The target is a BrnT family toxin from Cysteiniphilum, and the sequence used may be just one domain of the protein. Its binding site combines a largely hydrophobic stretch of strands with flanking helices and loops that offer charged side chains and exposed backbone.

Target sequence: MFEWDEKKNKQLKQERHISFEQIVTAIENGDLLAIDDNVNHPNQSILRVRIGDYVYSVATEQRNNNLRLITAYADRKQTKRFGGDTNA

Starting binder, a nanobody (VHH): QVKLQESGGGLVQPGESLTLSCAVSVRDFSKLLLGWYRQAPGKQREMVASISRRGRTIYLDSVKGRFTVSRDNTKNTVKLQMNSLKPEDTAIYYCNAVRFERGILTPYWGQGTQVTVSS

Here is the predicted structure of the unmutated complex.
């Protein structure tokens, strides 16, 4: 199951126009592109998730049967690096 | 248990091609996120190509147009066709599979196969 801090989710909606619900929907629809280790936090993984024209980087931590979503942002470097659809 | 076995690495000259193959012993292969990562000496491992369960492919920008990832859900294999190889592509190449099931994220890694492009 997924879990998150709802105060953080509200902040993301207001400041970054993204929600953890959108991220979960994208993962369940098969738009998870890559999983990278977080070298600074060995218990965390960074998910690269496509939503629209952007790749989002999502910090996560596995907690038994729950994947905790910590934060998310549109990642310009990852969008370019993984060949976003804006290459016109 | 789950086993990833890479093959097809070797030594080649610039401009040549190689095909890497990975045999995956994982239940529900068709639901896995599959990918190829590489690690050059003195560098961190980086994702080179991935292919989602829906068949969407994503490439590192520096290999786009030269490398092609594919999956065969009948043979439980993932392949990386590497064309127009450059010395910068020299690395150990790792097969990766990820199971995502009910909020549990389980990565699997192969042992790696060396690709060397002579300079």
């Amino acid at each position: 199951m997924f879990e998150w801090d709802e105060k953080k989710n509200k902040q993301l909606k207001q400041e970054r126009h993204i929600s953890f619900e959108q991220i979960v929907t994208a993962i369940e629809n098969g738009d998870l592109l890559a999983i990278d280790d977080n070298v600074n936090h060995p218990n965390q993984s960074i998910l690269r998730v496509r939503i629209g024209d952007y790749v989002y980087s999502v910090a996560t931590e596995q907690r038994n049967n729950n994947l905790r979503l910590i934060t998310a942002y549109a990642d310009r470097k990852q969008t370019k690096r993984f060949g976003g659809d804006t290459n016109a | 248990q789950v086993k990833l076995q890479e093959s097809g690495g070797g030594l080649v000259q610039p401009g040549e091609s190689l095909t890497l193959s990975c045999a995956v012993s994982v239940r529900d292969f068709s639901k896995l996120l599959l990918g190829w990562y590489r690690q050059a000496p003195g560098k961190q491992r980086e994702m080179v190509a991935s292919i989602s369960r829906r068949g969407r492919t994503i490439y590192l920008d520096s290999v786009k147009g030269r490398f092609t990832v594919s999956r065969d859900n009948t043979k439980n294999t993932v392949k990386l066709q590497m064309n127009s190889l450059k010395p910068e592509d020299t690395a150990i190449y790792y097969c990766n599979a990820v199971r995502f099931e009910r909020g549990i994220l389980t990565p699997y890694w192969g042992q790696g196969t060396q690709v060397t492009v002579s300079s």

All structures and binding outcomes here were computed, and none was measured. Numbering runs sequentially along each chain rather than by an antibody scheme. Each trial changed the best design so far, called the parent.

In the starting model, the binder's CDR1 lay against target L32 and L33. CDR2 reached from target E28 and D31 across to F82, while CDR3 met target M1, F2, I27, I35 and L67, among others.

## Trial 1: I58→L

With I58→L in place, the target was predicted to be engaged better than by the starting design. In CDR2, the isoleucine had rested on target L33 and F82. Leucine kept those contacts and also reached target R48 and R81. The two side chains are the same size, but leucine branches farther from the backbone, which probably suited this patch of hydrophobic groups and arginine stems. This variant became the parent.

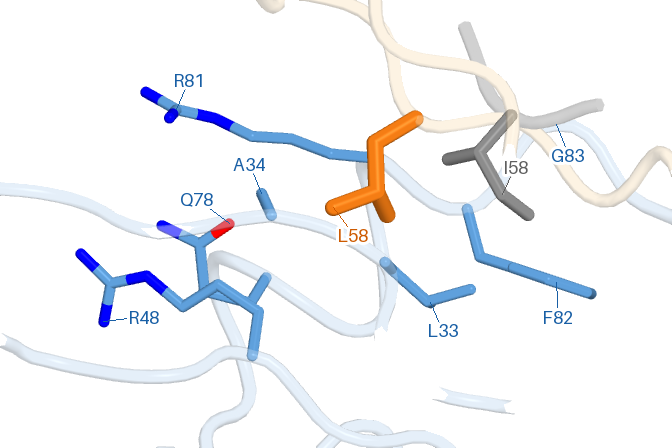
I58→L beside target L33, R48, R81 and F82, with the old side chain gray, the new one orange and target residues blue. Only one of the repeated predictions is pictured each time, with dashes for its possible hydrogen bonds; the text counts only contacts that most of the models share.

## Trial 2: R53→I + L58→N

Following R53→I + L58→N, the target was expected to be bound far worse than by the parent. In CDR2, R53 had hydrogen-bonded to the backbone of target E28 and leaned on G30, while L58 occupied the patch around target F82. The variant could not be placed reliably, so its contacts were unknown. A polar amide in place of the leucine was a plausible culprit, though the two changes were not separated. Neither was kept.

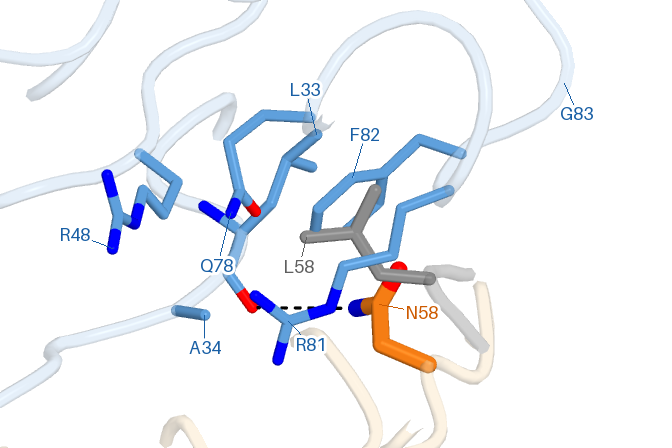
L58→N among target L33, R48, R81 and F82.

## Trial 3: G103→K

The G103→K variant showed reduced binding in the model. This CDR3 glycine had only grazed target M1, Q62, N65, N66 and L67. Lysine settled against target M1 and F2, and binder F100 picked up target E28. However, binder R102 lost its backbone hydrogen bond with target M1, and binder I104 left target N65. Making room for a side chain apparently disturbed the loop, and the parent stayed.

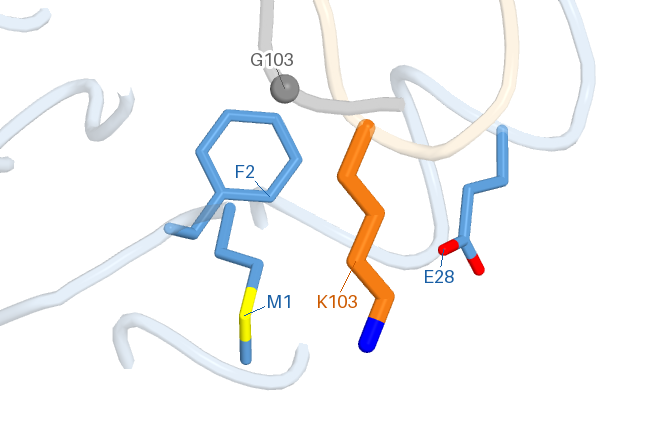
G103→K with target M1, F2 and E28.

## Trial 4: R56→P

For R56→P, expected binding was about on par with the parent's. The CDR2 arginine had formed salt bridges with target D31 and D85 and touched F82, but it also lay against the like-charged target R50. Proline simply rested on target F82 and D85. Relief from that repulsion may have offset the lost salt bridges. The change was not carried forward.

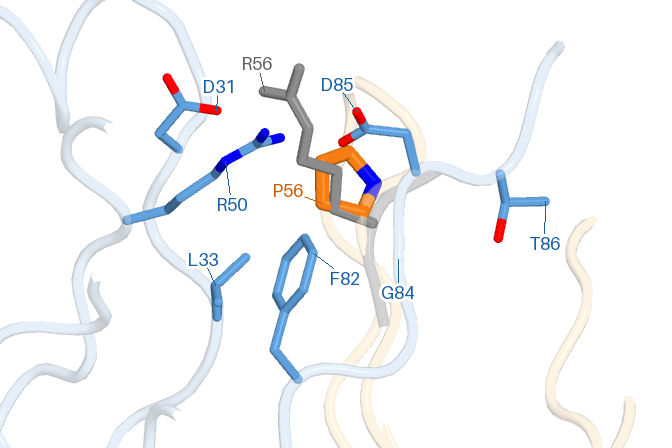
R56→P near target D31, R50, F82 and D85.

## Trial 5: L58→V

When L58→V was engineered in, the binder became a far looser predicted partner. Of leucine's contacts with target L33, R48, R81 and F82, valine retained only F82. Binder R56 also came off target F82, and framework K64 lost its hydrogen bond to the backbone of target K80. Valine is hydrophobic but shorter, and it branches early like isoleucine, so reach and shape seemed to matter here. Leucine stayed.

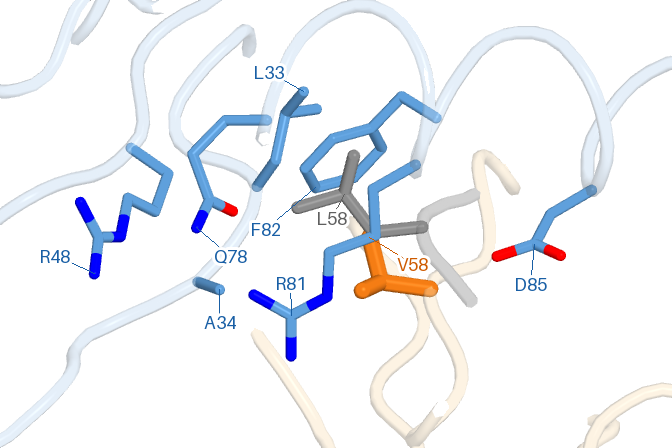
L58→V with target L33, R48, R81 and F82.

## Trial 6: V98→L + F100→E

Under V98→L + F100→E, predicted affinity moved upward. In CDR3, L98 sat on target I35 just as valine had. E100 kept the phenylalanine's contact with target I27 but not with F2, and binder L105 lost touch with target I35. These contacts did not explain the gain. Leucine may have filled its space better, or position 100 may have been exposed enough to favor a polar group. Both changes went into the new parent.

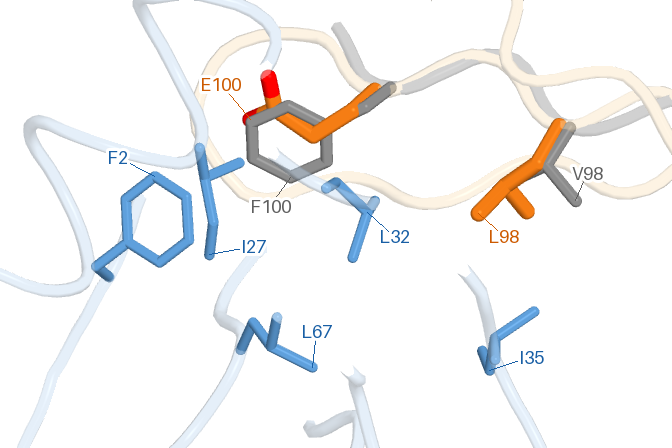
V98→L and F100→E near target F2, I27 and I35.

## Trial 7: R53→G + R56→I

With R53→G + R56→I in place, modelled engagement was worse than the parent's. G53 made a backbone hydrogen bond with target G30, replacing the arginine's bond to E28. I56 lay against target L33, R50 and F82, without the salt bridges to D31 and D85.

The whole binder also shifted. Its L33 left target L32, and its Y37 and S50 lost hydrogen bonds to the backbone of target I35 and L33, respectively. Binder E100 reached target F2 but came near the like-charged E28. The displacement probably cost more than the new contacts returned, and the pair was dropped.

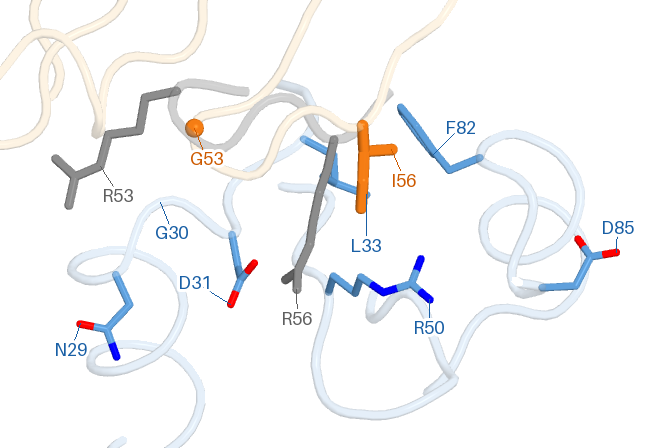
R53→G and R56→I with target G30, D31, L33, R50 and F82.

## Trial 8: L33→R + S52→Y

Following L33→R + S52→Y, the target was predicted to be bound far less well. Binder L33, in CDR1, had covered target L32, L33 and A34, while S52 in CDR2 only brushed target G30, L32 and L33. No dependable complex emerged. A charge on that hydrophobic strand or a bulky ring in the serine's place could each have been responsible. The parent stood.

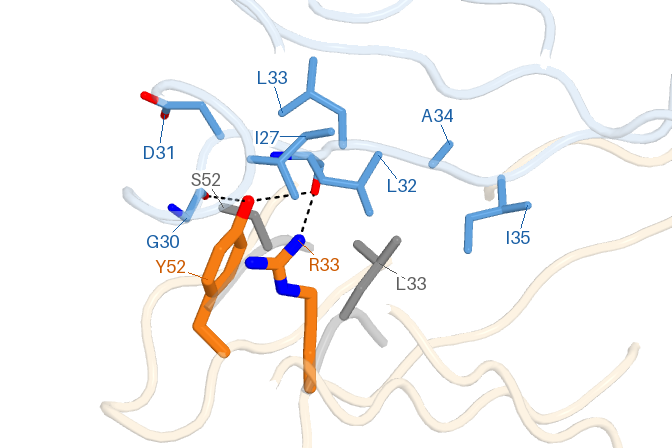
Binder L33→R and S52→Y beside target G30, L32, L33 and A34.

## Trial 9: L33→R + S50→K

The L33→R + S50→K variant showed sharply reduced computed binding. In the parent, binder S50 in CDR2 had hydrogen-bonded to the backbone of target L33, on the stretch that binder L33 covered. The variant's position on the target was uncertain. Two long, positive side chains would likely be hard to bury there, although neither was tested alone. Both were discarded.

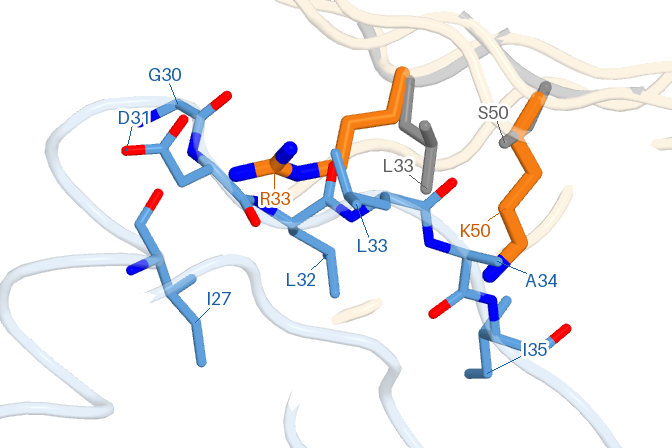
Binder L33→R and S50→K, laid onto the parent's pose, near target L32, L33 and A34.

## Trial 10: I51→F + I104→V

For I51→F + I104→V, binding was expected to be far weaker than the parent's. I51 in CDR2 had made no lasting contact with the target, and I104 in CDR3 had touched target N65. There was no trustworthy pose to inspect afterwards. Position 51 usually points into a nanobody's core, so phenylalanine may have distorted CDR2, but the shorter side chain at 104 could also have contributed. The parent was retained.

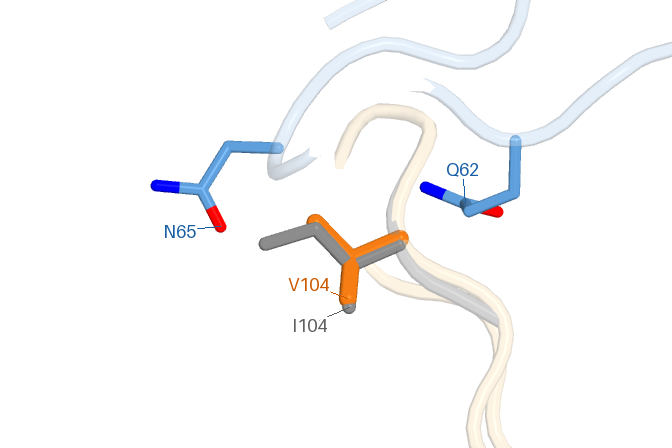
I104→V with target Q62 and N65.

## Trial 11: L58→D + I104→R

Engineering in L58→D + I104→R gave the target a much looser partner in the prediction. Binder L58 had contacted target L33, R48, R81 and F82, and binder I104 had met target N65, but the variant found no convincing placement. Aspartate might look attractive near arginines, yet it is short and costly to strip of water, and probably could not replace leucine's packing. The share owed to I104→R remained unknown, and neither change was kept.

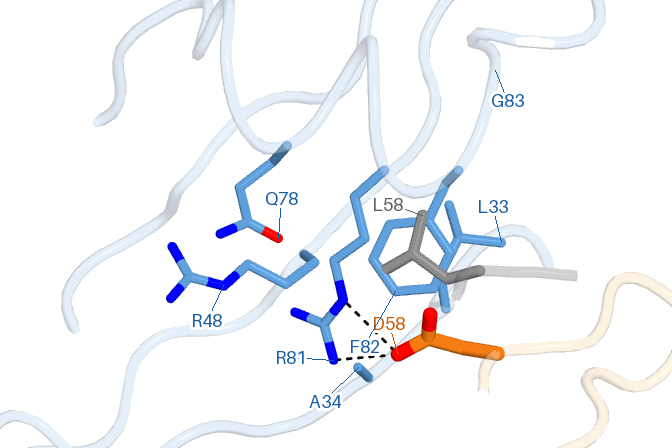
L58→D among target L33, R48, R81 and F82.

## Trial 12: L58→I + L98→V

Under L58→I + L98→V, computed affinity fell steeply. This restored two starting residues while leaving E100. I58 held only target R81, losing L33, R48 and F82. V98 still touched target I35, which binder L33 now reached too. The lost contacts pointed to position 58, in line with trials 1 and 5, though position 98 may have mattered as well. Both leucines stayed.

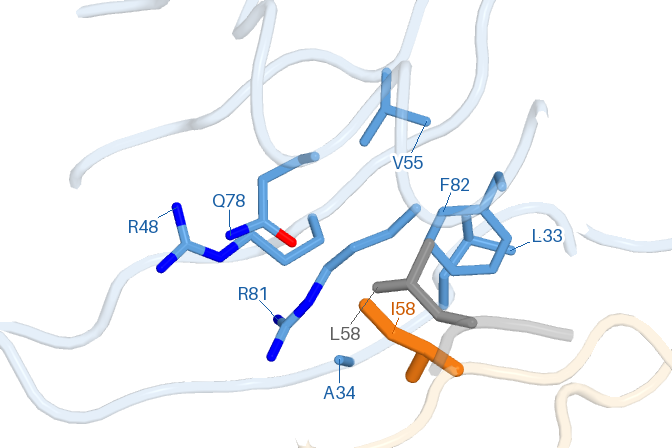
L58→I beside target L33, R48, R81 and F82.

## Trial 13: L33→N + G103→N

With L33→N + G103→N in place, the target was engaged far worse in the model, and the bound arrangement was unresolved. Binder L33 had supplied a hydrophobic surface for target L32, L33 and A34, while G103 had skimmed target M1, F2, L67 and their neighbors. Losing that surface and crowding the CDR3 loop were both plausible causes. The parent carried on unchanged.

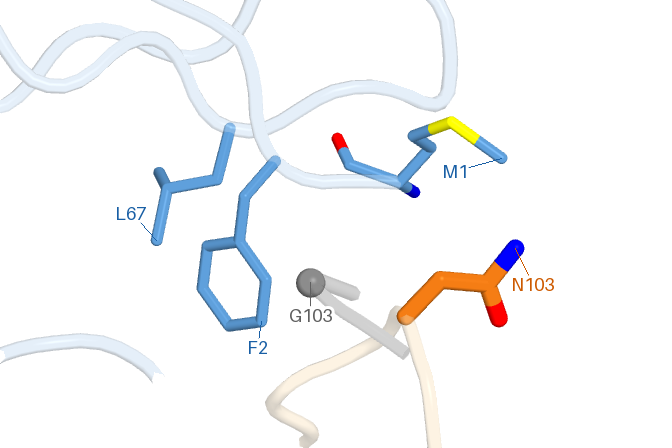
G103→N near target M1, F2 and L67.

## Trial 14: R56→K + G103→Y

Following R56→K + G103→Y, predicted binding was far below the parent's. K56 lacked the arginine's salt bridges to target D31 and D85 and its contact with F82, and sat near the positive target R50. Y103 lay on target M1 and F2, which glycine had hardly touched, and binder R102 lost its backbone bond with M1, as in trial 3. Binder L105 gained target L47, but binder L58 and Y59 lost target R48 and G83, respectively. Both loops seemed to suffer, and the pair was rejected.

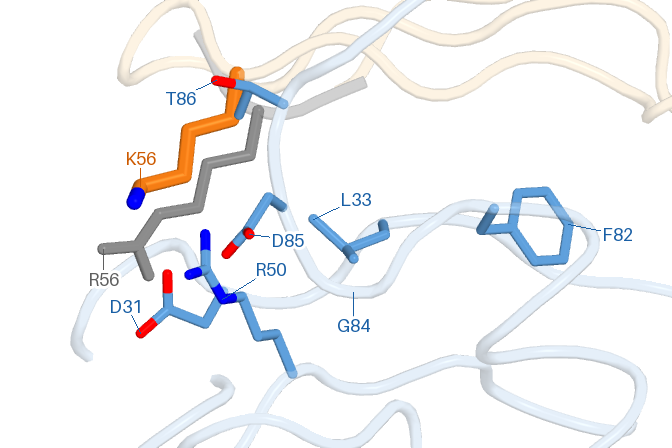
R56→K with target D31, R50, F82 and D85.

## Trial 15: L105→V

The L105→V variant showed greatly reduced predicted binding. This CDR3 leucine had nestled against target L67, and with valine the model could not settle on a pose. Since this was the only change, the loss belonged to position 105. As at position 58, valine probably lacked the reach, or its early branch strained the loop. Leucine was retained.

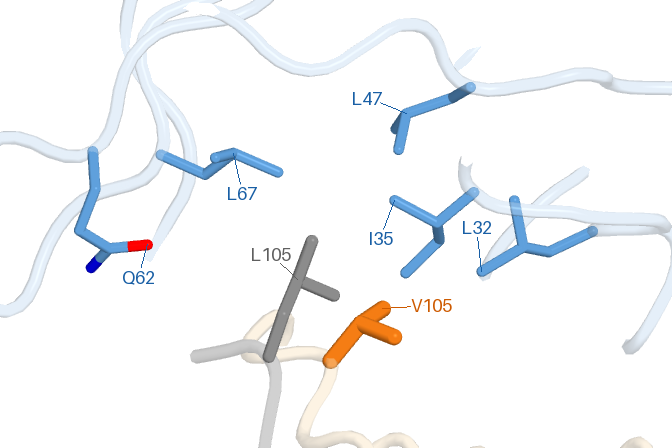
L105→V near target I35, L47 and L67.

## Trial 16: I51→V + R56→G

For I51→V + R56→G, binding was expected to be stronger than the parent's. V51 lightly touched target T86, where isoleucine had made no steady contact. G56 gave up the salt bridges to target D31 and D85 and merely grazed L33, F82, G84 and D85. The new packing came nearby in CDR2: binder S52 met target L33, and binder R54 met target N29 and formed a backbone hydrogen bond with G30. Smaller residues may have let the loop sit closer, though neither change could be credited alone. Both were kept.

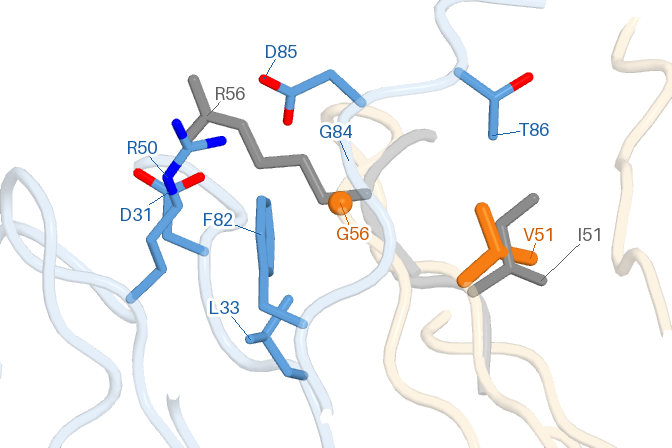
I51→V and R56→G with target D31, L33, F82, D85 and T86.

## The resulting design

The best design came from trial 16. It carried I51→V + R56→G + I58→L + V98→L + F100→E and was predicted to bind far better than the start, with a confidently modelled interface.

Final sequence: QVKLQESGGGLVQPGESLTLSCAVSVRDFSKLLLGWYRQAPGKQREMVASVSRRGGTLYLDSVKGRFTVSRDNTKNTVKLQMNSLKPEDTAIYYCNALREERGILTPYWGQGTQVTVSS

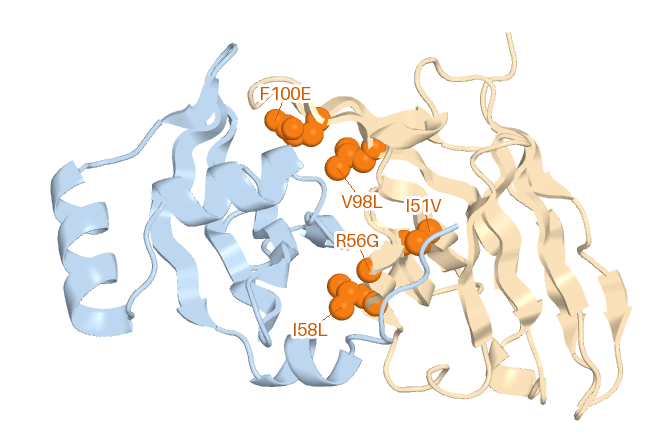
The final complex, with the target pale blue, the binder pale orange and side chains that differ from the start as orange spheres.

The predictions favored leucines over the target's hydrophobic surface. The clearest cases were binder L58, against target L33, R48, R81 and F82, and binder L105, against target L67. Binder L33, on target L32 to A34, and binder L98, on target I35, were supported only by paired changes. Position 100, on target I27, did not need an aromatic ring when accompanied by L98.

Around these, the favored design hydrogen-bonded to the target's backbone. Binder S50, S52, R53 and R54 held the stretch from target E28 to L33, while binder G55, T57, Y59 and K64 held that from target K80 to T86. Binder R102 secured target M1. Salt bridges joined binder R54 to target D31 and binder D61 to target R81, whereas those from position 56 were dispensable.

The predictions therefore favored glycine at binder position 103, and glycine at 56 together with valine at 51. They disfavored early-branching side chains at 58 and 105. On the weaker evidence of paired changes, they also disfavored polar or charged residues at 33 and 58, added bulk at 50 to 52, and replacing R53.